# A nanobody against a Novosphingobium cupin domain-containing protein, read residue by residue

The target is a cupin domain-containing protein from Novosphingobium; the sequence shown may be one domain of it.

Target sequence: MVENSSLSIRDIIETFAMERHPVSGWYCLHYSDSETMGRAKLSAIYYLLAGDEPMAPHKSDAVEVWSHFMGAPAEFVITNGSRMQLTSTLGPELAAGQRPQMAIPAYLWQSCRSLGAWSLLGCTASPGFTPRAAFIMDAED

Starting nanobody: QVQLVESGGGLVQAGGSLRLSCAASGSLSIVRVTGWYRQAPGKQRELVAAILGLIERFYADSVKGRFTLSRDNAKNTVYLQMNSLKPEDTAVYYCNVFDGRDYWGQGTQVTVSS

Predicted structure:
């Protein structure tokens, strides 16, 4: 287990020039492959999740590959409604059952919380992020 | 266009084993959720085991250590190996794939006698 005790949320935000994410936390779009008015084929972000601000349930029409880069592990809850609930921990501790990368199929509800002070994650989406996809995020229990 | 065909159910004595198979036909995304649910009379259908994507496996607490989910990608088939069966495992078992929407098999009866 490696944690940079001197690295704060502010340091990370400044390093990547992150913006406030509409759902929660902060993000930096560092790749998008569309040069047309159409939707990008693929996009990638860095995503910073604070321990006191979980990612609320939402879904997307894209496949998303989430990666753990630094900080505390992050717990995802994935549902397709009331019958299925899968919980997976994104992180580096393989012996503890964590996995550093996970693919989430399109149209599944997902929520996430950092299990510590913060988690720095990556998200690669195909097709790429668009505001239309983001508006499917209002299902609260 | 996606069809799921289960097989391998039946009557077995407590302590015995069964292996369920679910063969999928049609076009499915590689990144999907594949799994097994079961429904006993008068109860809601409950998740038994699932694979998220290719490698992440999930099991209901009641079956951990007894059931094993495996996948043969070449045959587009998912297996549920059920060992140390108990009367409480008696149910109709359904294969499920979520790939943008749910696809369900017809169900196969598993009956465990004491």
């Amino acid at each position: 287990m490696v944690e940079n005790s001197s690295l704060s949320i502010r340091d990370i935000i400044e390093t990547f020039a992150m913006e406030r994410h509409p759902v929660s936390g902060w993000y930096c779009l560092h790749y998008s492959d569309s040069e047309t008015m159409g939707r990008a084929k693929l996009s990638a972000i860095y995503y910073l999740l604070a321990g006191d601000e979980p990612m609320a349930p939402h879904k997307s029409d894209a496949v998303e590959v989430w990666s753990h880069f630094m900080g505390a592990p992050a717990e995802f809850v994935i549902t397709n409604g009331s019958r299925m609930q899968l919980t997976s921990t994104l992180g580096p501790e393989l012996a503890a059952g964590q996995r550093p990368q996970m693919a989430i199929p399109a149209y599944l509800w997902q929520s996430c919380r950092s299990l510590g002070a913060w988690s720095l994650l990556g998200c690669t989406a195909s097709p790429g992020f668009t505001p239309r996809a983001a508006f499917i995020m209002d299902a609260e229990d | 266009q996606v069809q799921l065909v289960e097989s391998g159910g039946g009557l077995v004595q407590a302590g015995g084993s069964l292996r369920l198979s679910c063969a999928a036909s049609g076009s499915l995304s590689i990144v999907r959720v594949t799994g097994w649910y079961r429904q006993a009379p008068g109860k809601q259908r409950e998740l038994v085991a699932a694979i998220l994507g290719l490698i992440e496996r999930f099991y209901a607490d009641s079956v951990k250590g007894r059931f094993t989910l495996s996948r043969d990608n070449a045959k587009n088939t998912v297996y549920l190996q059920m060992n140390s069966l108990k009367p409480e495992d008696t149910a109709v078992y359904y294969c499920n794939v979520f790939d943008g929407r749910d696809y369900w098999g017809q169900g196969t009866q598993v009956t465990v006698s004491s």

Every structure and every effect described here comes from computation, and no experiment has yet checked any of them.

## CDR3 and CDR2 across from Asn80, Ser88 and Tyr107

The first round makes one substitution in the binder's CDR3, p.Asp102Lys (numbering here simply counts along each chain). It is predicted to bind far more weakly, so the starting design remains the incumbent. Asp102 begins with only a marginal contact to the target's Asn80. With lysine there, the model settles on no reliable placement, so no new contacts can be read. Replacing a negative charge with a positive one is a plausible cause.

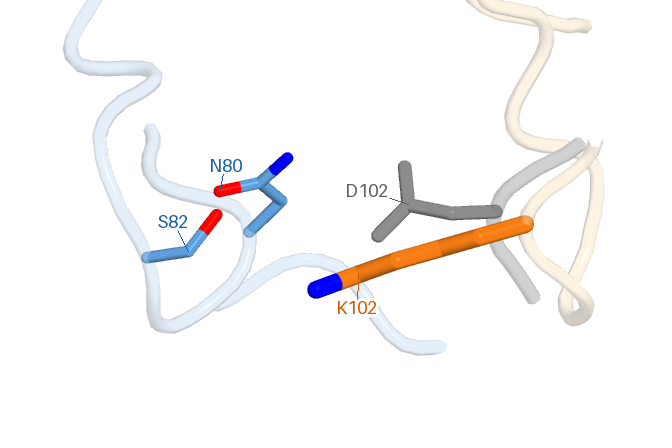
Close-up of p.Asp102Lys, with the old side chain in gray, the new one in orange, and target residues Asn80 and Ser82 in blue. Here and below, any dashes link polar atoms that lie close in one sampled model; the text follows the consensus of the predictions, so the two can differ.

The next round combines p.Leu28Ile and p.Thr34Asp in CDR1 with p.Glu56Gln in CDR2. The calculation rates the result about level with the incumbent, which is kept. Neither CDR1 position has a lasting contact with the target before or after. At position 56, glutamate and glutamine both hydrogen-bond to the target's Ser88, while the binder's Phe98 gains a contact with Met84. The amide probably stands in for the acid here because both are polar and similar in size.

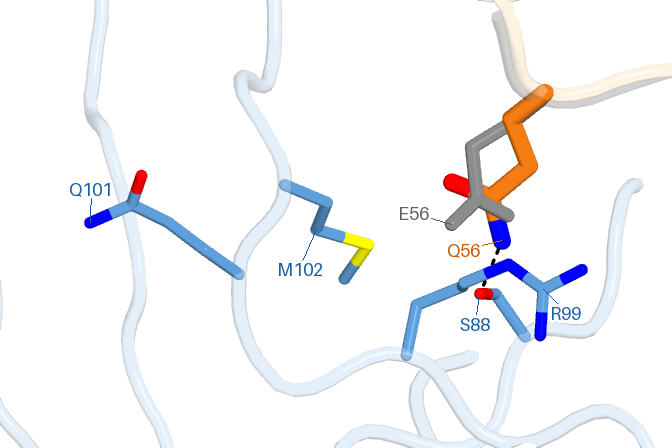
Close-up of p.Glu56Gln, with target residues Ser88, Arg99, Gln101 and Met102.

A single CDR3 substitution follows, p.Gly100Glu. It is favored by the calculation and becomes the new incumbent. Gly100 only grazes the target's Tyr107, whereas Glu100 rests against it. Elsewhere, Phe98 picks up Met84 and Phe58 in CDR2 gives up Thr87. The simplest inference is that glycine has no side chain to offer Tyr107, and glutamate does.

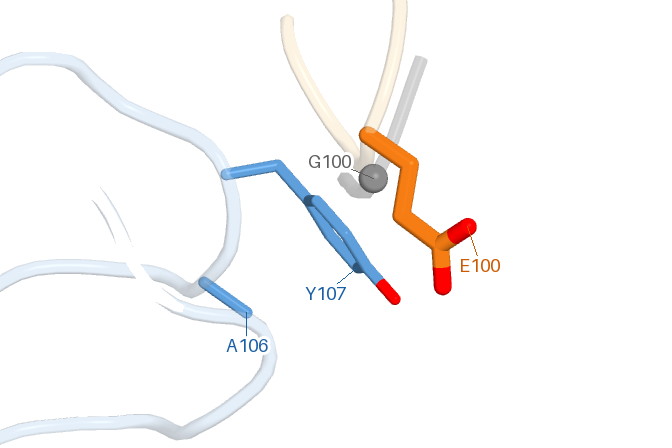
Close-up of p.Gly100Glu, with target residues Ala106 and Tyr107.

Now p.Glu56Gln returns, together with p.Glu100Gly, which undoes the previous change, and p.Asp102Glu. This trio is less likely to bind, by the model, and is set aside. Gln56 trades the Ser88 hydrogen bond for one to the backbone of Ala103, and also touches Met102. Gly100 is back to a glancing contact with Tyr107, while Glu102 keeps the hydrogen bond to Asn80 that Asp102 makes in the incumbent. Ala50 gains Leu86, and Phe98 loses Met84. The weakened contact at Tyr107 may contribute, but the round cannot separate the three changes.

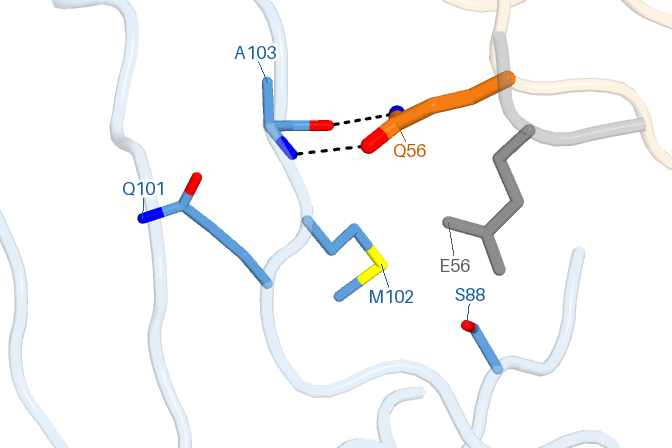
Close-up of p.Glu56Gln, with target residues Ser88, Gln101, Met102 and Ala103.

Another trio covers the same two loops: p.Glu56Tyr, p.Phe98Thr and p.Glu100Val. It is expected to hurt binding badly, and the incumbent stands. Phe98 normally lies against Asn80, Met84, Tyr107 and Leu108; Thr98 manages only a slight contact with Leu108. Tyr56 leaves Ser88 for Arg99, Met102 and the backbone of Gln101, to which it hydrogen-bonds. Val100 still meets Tyr107, and Val33 gains Leu86, but Asp102 loses its hydrogen bond to Asn80. Losing a large aromatic side chain at 98 probably matters, though the blame cannot be divided.

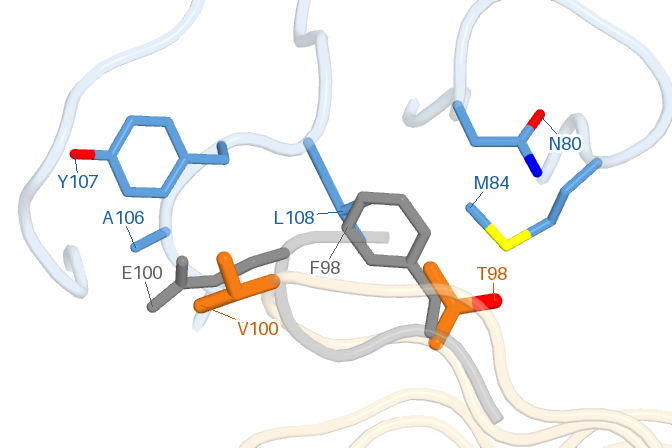
Close-up of p.Phe98Thr and p.Glu100Val, with target residues Asn80, Met84, Ala106, Tyr107 and Leu108.

## CDR2 along Leu86, Ala103 and Pro105

Attention moves to the middle of CDR2 with p.Leu52Gln. Alone, this substitution is predicted to bind more weakly, and the incumbent is retained. Leu52 sits against the target's Pro105. Gln52 instead touches Ile78 and hydrogen-bonds to the backbone of Ala103, while Ala50 gains Leu86. At the same time, Glu56 loses its hydrogen bond to Ser88. The new polar contact perhaps fails to repay what is lost at Pro105 and Ser88.

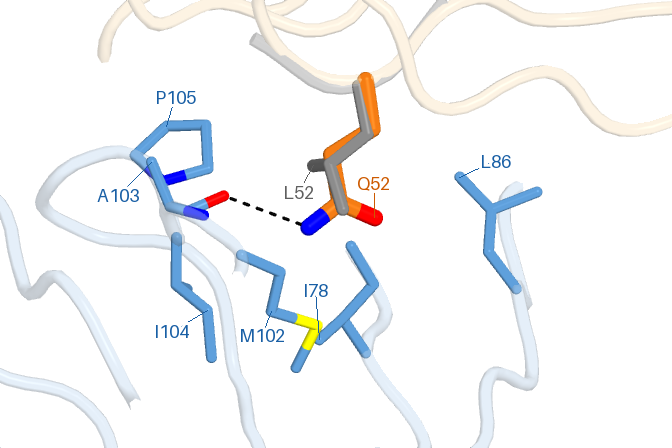
Close-up of p.Leu52Gln, with target residues Ile78, Leu86, Met102, Ala103, Ile104 and Pro105.

At the end of the same loop comes p.Phe58Leu. It is strongly disfavored by the calculation and goes no further. Phe58 covers Leu86 and Ser88; Leu58 keeps only Leu86, which Leu52 now touches too. The losses spread well beyond this position: Glu56 lets go of Ser88, Phe98 of Met84, and Asp102 of Asn80. Those distant losses, two of them hydrogen bonds, may account for more of the drop than the missing ring does.

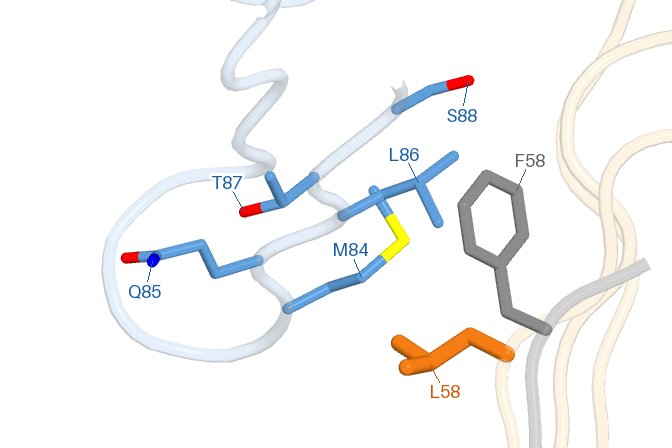
Close-up of p.Phe58Leu, with target residues Met84, Gln85, Leu86, Thr87 and Ser88.

## Phe98 in CDR3, and the CDR1 loop

The same kind of swap is then made in CDR3, p.Phe98Leu. By the model, this version is much less likely to bind, and the incumbent holds. Leu98 still reaches Asn80 and Leu108 but no longer Met84 or Tyr107, and the hydrogen bond between Asp102 and Asn80 disappears. Leucine is smaller than phenylalanine and lacks its ring, so it probably covers too little of this patch.

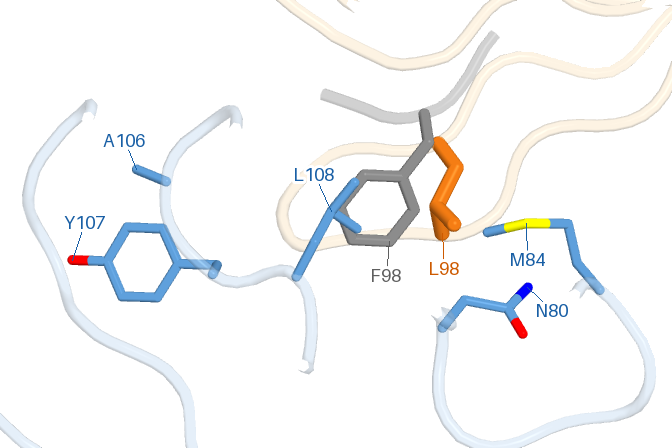
Close-up of p.Phe98Leu, with target residues Asn80, Met84, Ala106, Tyr107 and Leu108.

In CDR1, p.Thr34Asp is now tried by itself. It is expected to help, and the design carrying it becomes the incumbent. Neither Thr34 nor Asp34 has a lasting contact with the target; the one recorded change is that Leu52 now also meets Leu86. Any benefit would have to be indirect, and the contacts do not explain it.

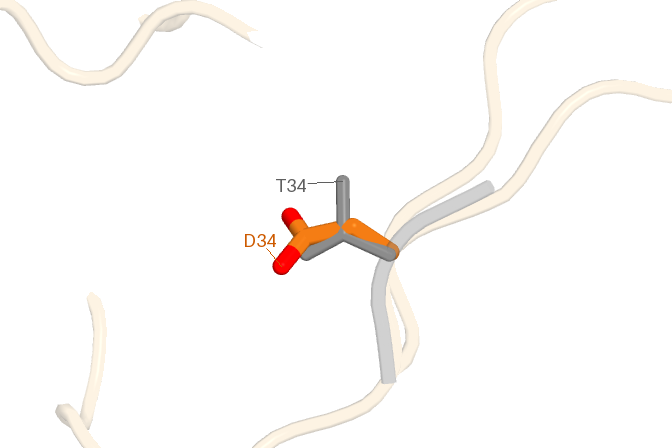
Close-up of p.Thr34Asp, where no target residue is close enough to be drawn.

The following round spans all three loops: p.Arg32Gly in CDR1, p.Phe58Tyr in CDR2 and p.Phe98Asp in CDR3. Predicted binding falls sharply, and the changes are dropped. In the incumbent, Arg32 just reaches Pro105, Phe58 covers Leu86 and Ser88, and Phe98 fills its place among Asn80, Met84, Tyr107 and Leu108. The combined variant has no dependable predicted placement, so its own contacts are unknown. A charged aspartate is a poor substitute for an aromatic ring beside Met84 and Leu108, which makes position 98 a suspect but not a proven culprit.

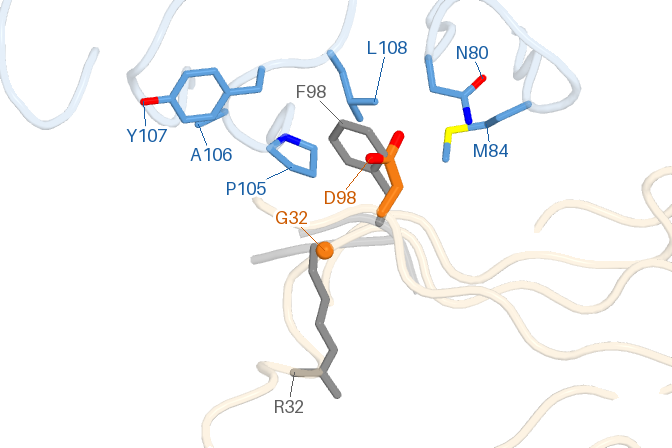
Close-up of p.Phe98Asp and p.Arg32Gly, laid onto the earlier design's pose, with target residues Asn80, Met84, Pro105, Ala106, Tyr107 and Leu108.

## Phe98 again, then the CDR2 strip beside CDR1

A gentler change at the same CDR3 position is p.Phe98Tyr, which keeps the ring and adds a hydroxyl. It is disfavored by the calculation, and the incumbent is unchanged. Tyr98 still touches Asn80, Met84 and Leu108, and it hydrogen-bonds to the backbone of Tyr107, but Leu52 loses Leu86. Placing a polar hydroxyl in a largely nonpolar contact may cost more than the hydrogen bond returns.

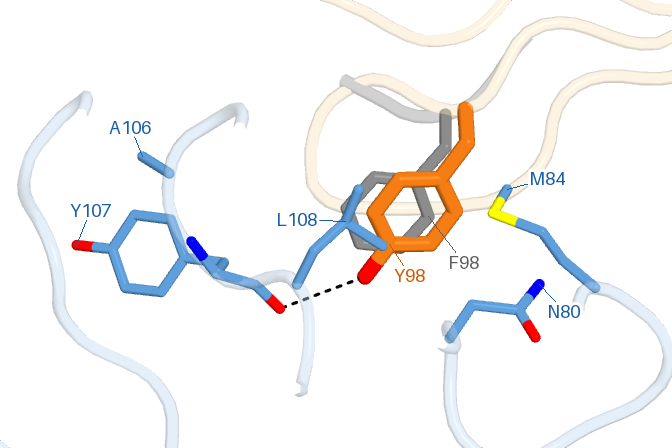
Close-up of p.Phe98Tyr, with target residues Asn80, Met84, Ala106, Tyr107 and Leu108.

Back in CDR2, p.Phe58Ile offers another nonpolar side chain without a ring. Predicted binding stays about the same, so the incumbent is kept. Ile58 holds on to Leu86 but loses Ser88, while Val33 in CDR1 gains Pro105. That nearby gain may balance the loss.

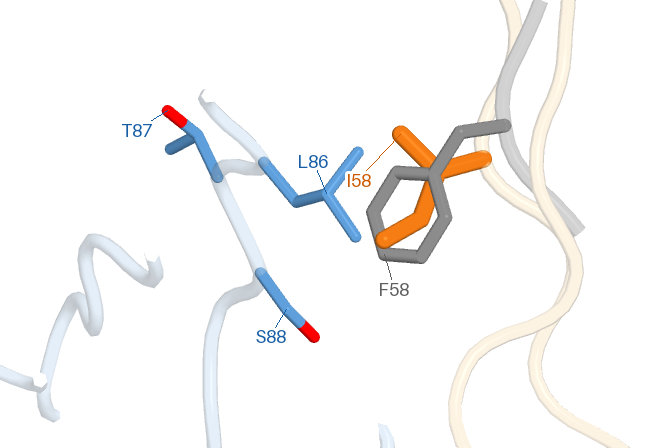
Close-up of p.Phe58Ile, with target residues Leu86, Thr87 and Ser88.

Three substitutions then arrive together: p.Val31Ile in CDR1, with p.Leu52Gln and p.Glu56Gln in CDR2. The combination is predicted to bind more tightly and becomes the incumbent. Ile31 keeps the contacts Val31 had with Val63 and Pro105. Gln52 gives up Leu86 and Pro105 for a hydrogen bond to the backbone of Ala103. Gln56 retains its hydrogen bond to Ser88 and adds Met102. When p.Leu52Gln was made alone, the Ser88 bond was lost; keeping it here may be what makes the polar exchange worthwhile. No single member of the trio can claim the gain.

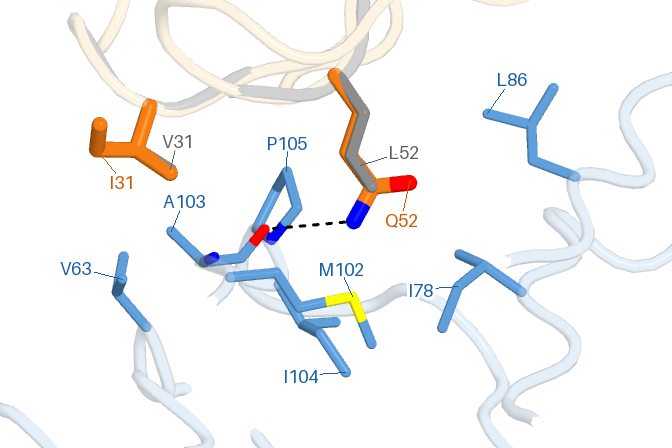
Close-up of p.Leu52Gln and p.Val31Ile, with target residues Val63, Ile78, Leu86, Met102, Ala103, Ile104 and Pro105.

## CDR1 beside Met84, and Asp102 at Asn80

Next, p.Arg32Pro and p.Val33Leu in CDR1 are joined by p.Asp102Gly in CDR3. The model expects much weaker binding, and the incumbent remains. Before the change, Arg32 has a faint contact with Pro105, Val33 sits against Met84, and Asp102 hydrogen-bonds to Asn80. The variant yields no trustworthy placement. Glycine has no side chain with which to replace the Asn80 bond, a likely but unisolated part of the problem.

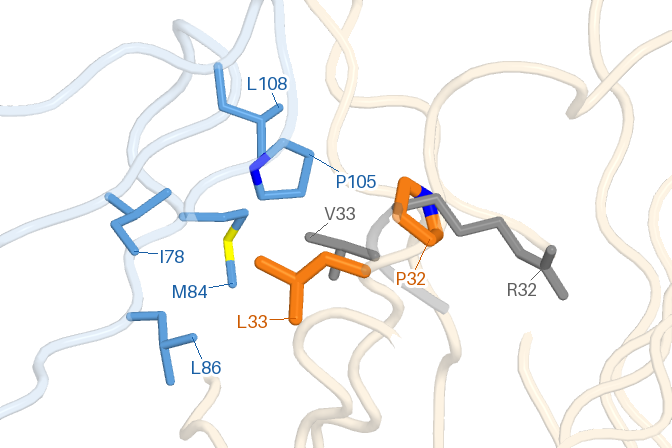
Close-up of p.Val33Leu and p.Arg32Pro, with target residues Ile78, Met84, Leu86, Pro105 and Leu108.

The last round tests position 102 by itself with p.Asp102His. This substitution is predicted to weaken binding greatly, and it is not carried forward. Asp102's hydrogen bond to Asn80 is the contact at stake, and again the model finds no placement it can support. Histidine is bulkier and lacks aspartate's negative charge, either of which could be the reason.

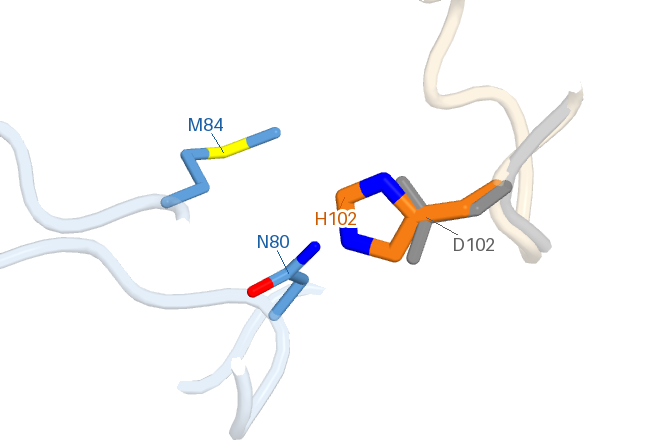
Close-up of p.Asp102His, laid onto the earlier design's pose, with target residues Asn80 and Met84.

The overall best is therefore the design with p.Val31Ile, p.Thr34Asp, p.Leu52Gln, p.Glu56Gln and p.Gly100Glu. It is predicted to bind far more tightly than the start, through an interface the model places with confidence.

Final nanobody: QVQLVESGGGLVQAGGSLRLSCAASGSLSIIRVDGWYRQAPGKQRELVAAIQGLIQRFYADSVKGRFTLSRDNAKNTVYLQMNSLKPEDTAVYYCNVFDERDYWGQGTQVTVSS

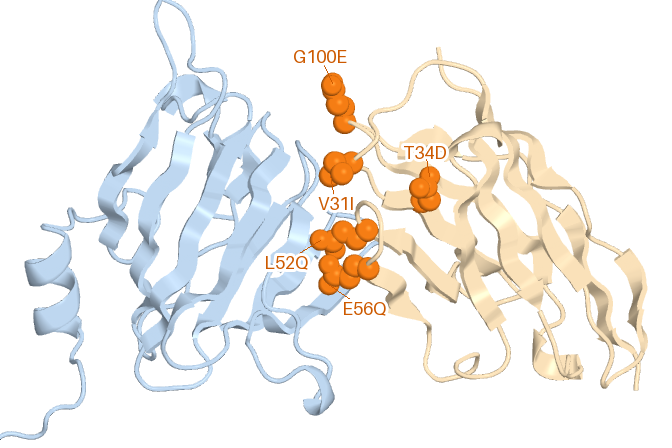
The whole final complex, with the target in pale blue, the binder in pale orange, and the side chains that differ from the start as orange spheres.

## What this target wants from a binder

The predictions favor a CDR3 anchored by Phe98, set among Asn80, Met84, Tyr107 and Leu108. Leucine and tyrosine each do worse there on their own, and threonine and aspartate appear only in combinations that fail. Position 102 favors aspartate, hydrogen-bonded to Asn80. Lysine and histidine are both strongly disfavored; glutamate and glycine also sit in losing combinations, but were never tested alone. Between these two, Glu100 is favored over glycine beside Tyr107.

In CDR2, position 58 calls for a nonpolar side chain against Leu86, but shape matters: isoleucine roughly matches phenylalanine, while leucine falls far behind. Glutamines at 52 and 56 are favored alongside Ile31, where they hydrogen-bond to the Ala103 backbone and Ser88. That advice belongs to the set, since Gln52 alone is disfavored and Gln56 has mixed results in other company.

In CDR1, a nonpolar residue at 31 suits Val63 and Pro105, and Val33 lies against Met84. Asp34 is favored without an evident contact to explain it. The changes to avoid, as far as the predictions go, are those that shrink or polarize Phe98, replace Asp102, or give up the hydrogen bond to Ser88 without adequate compensation.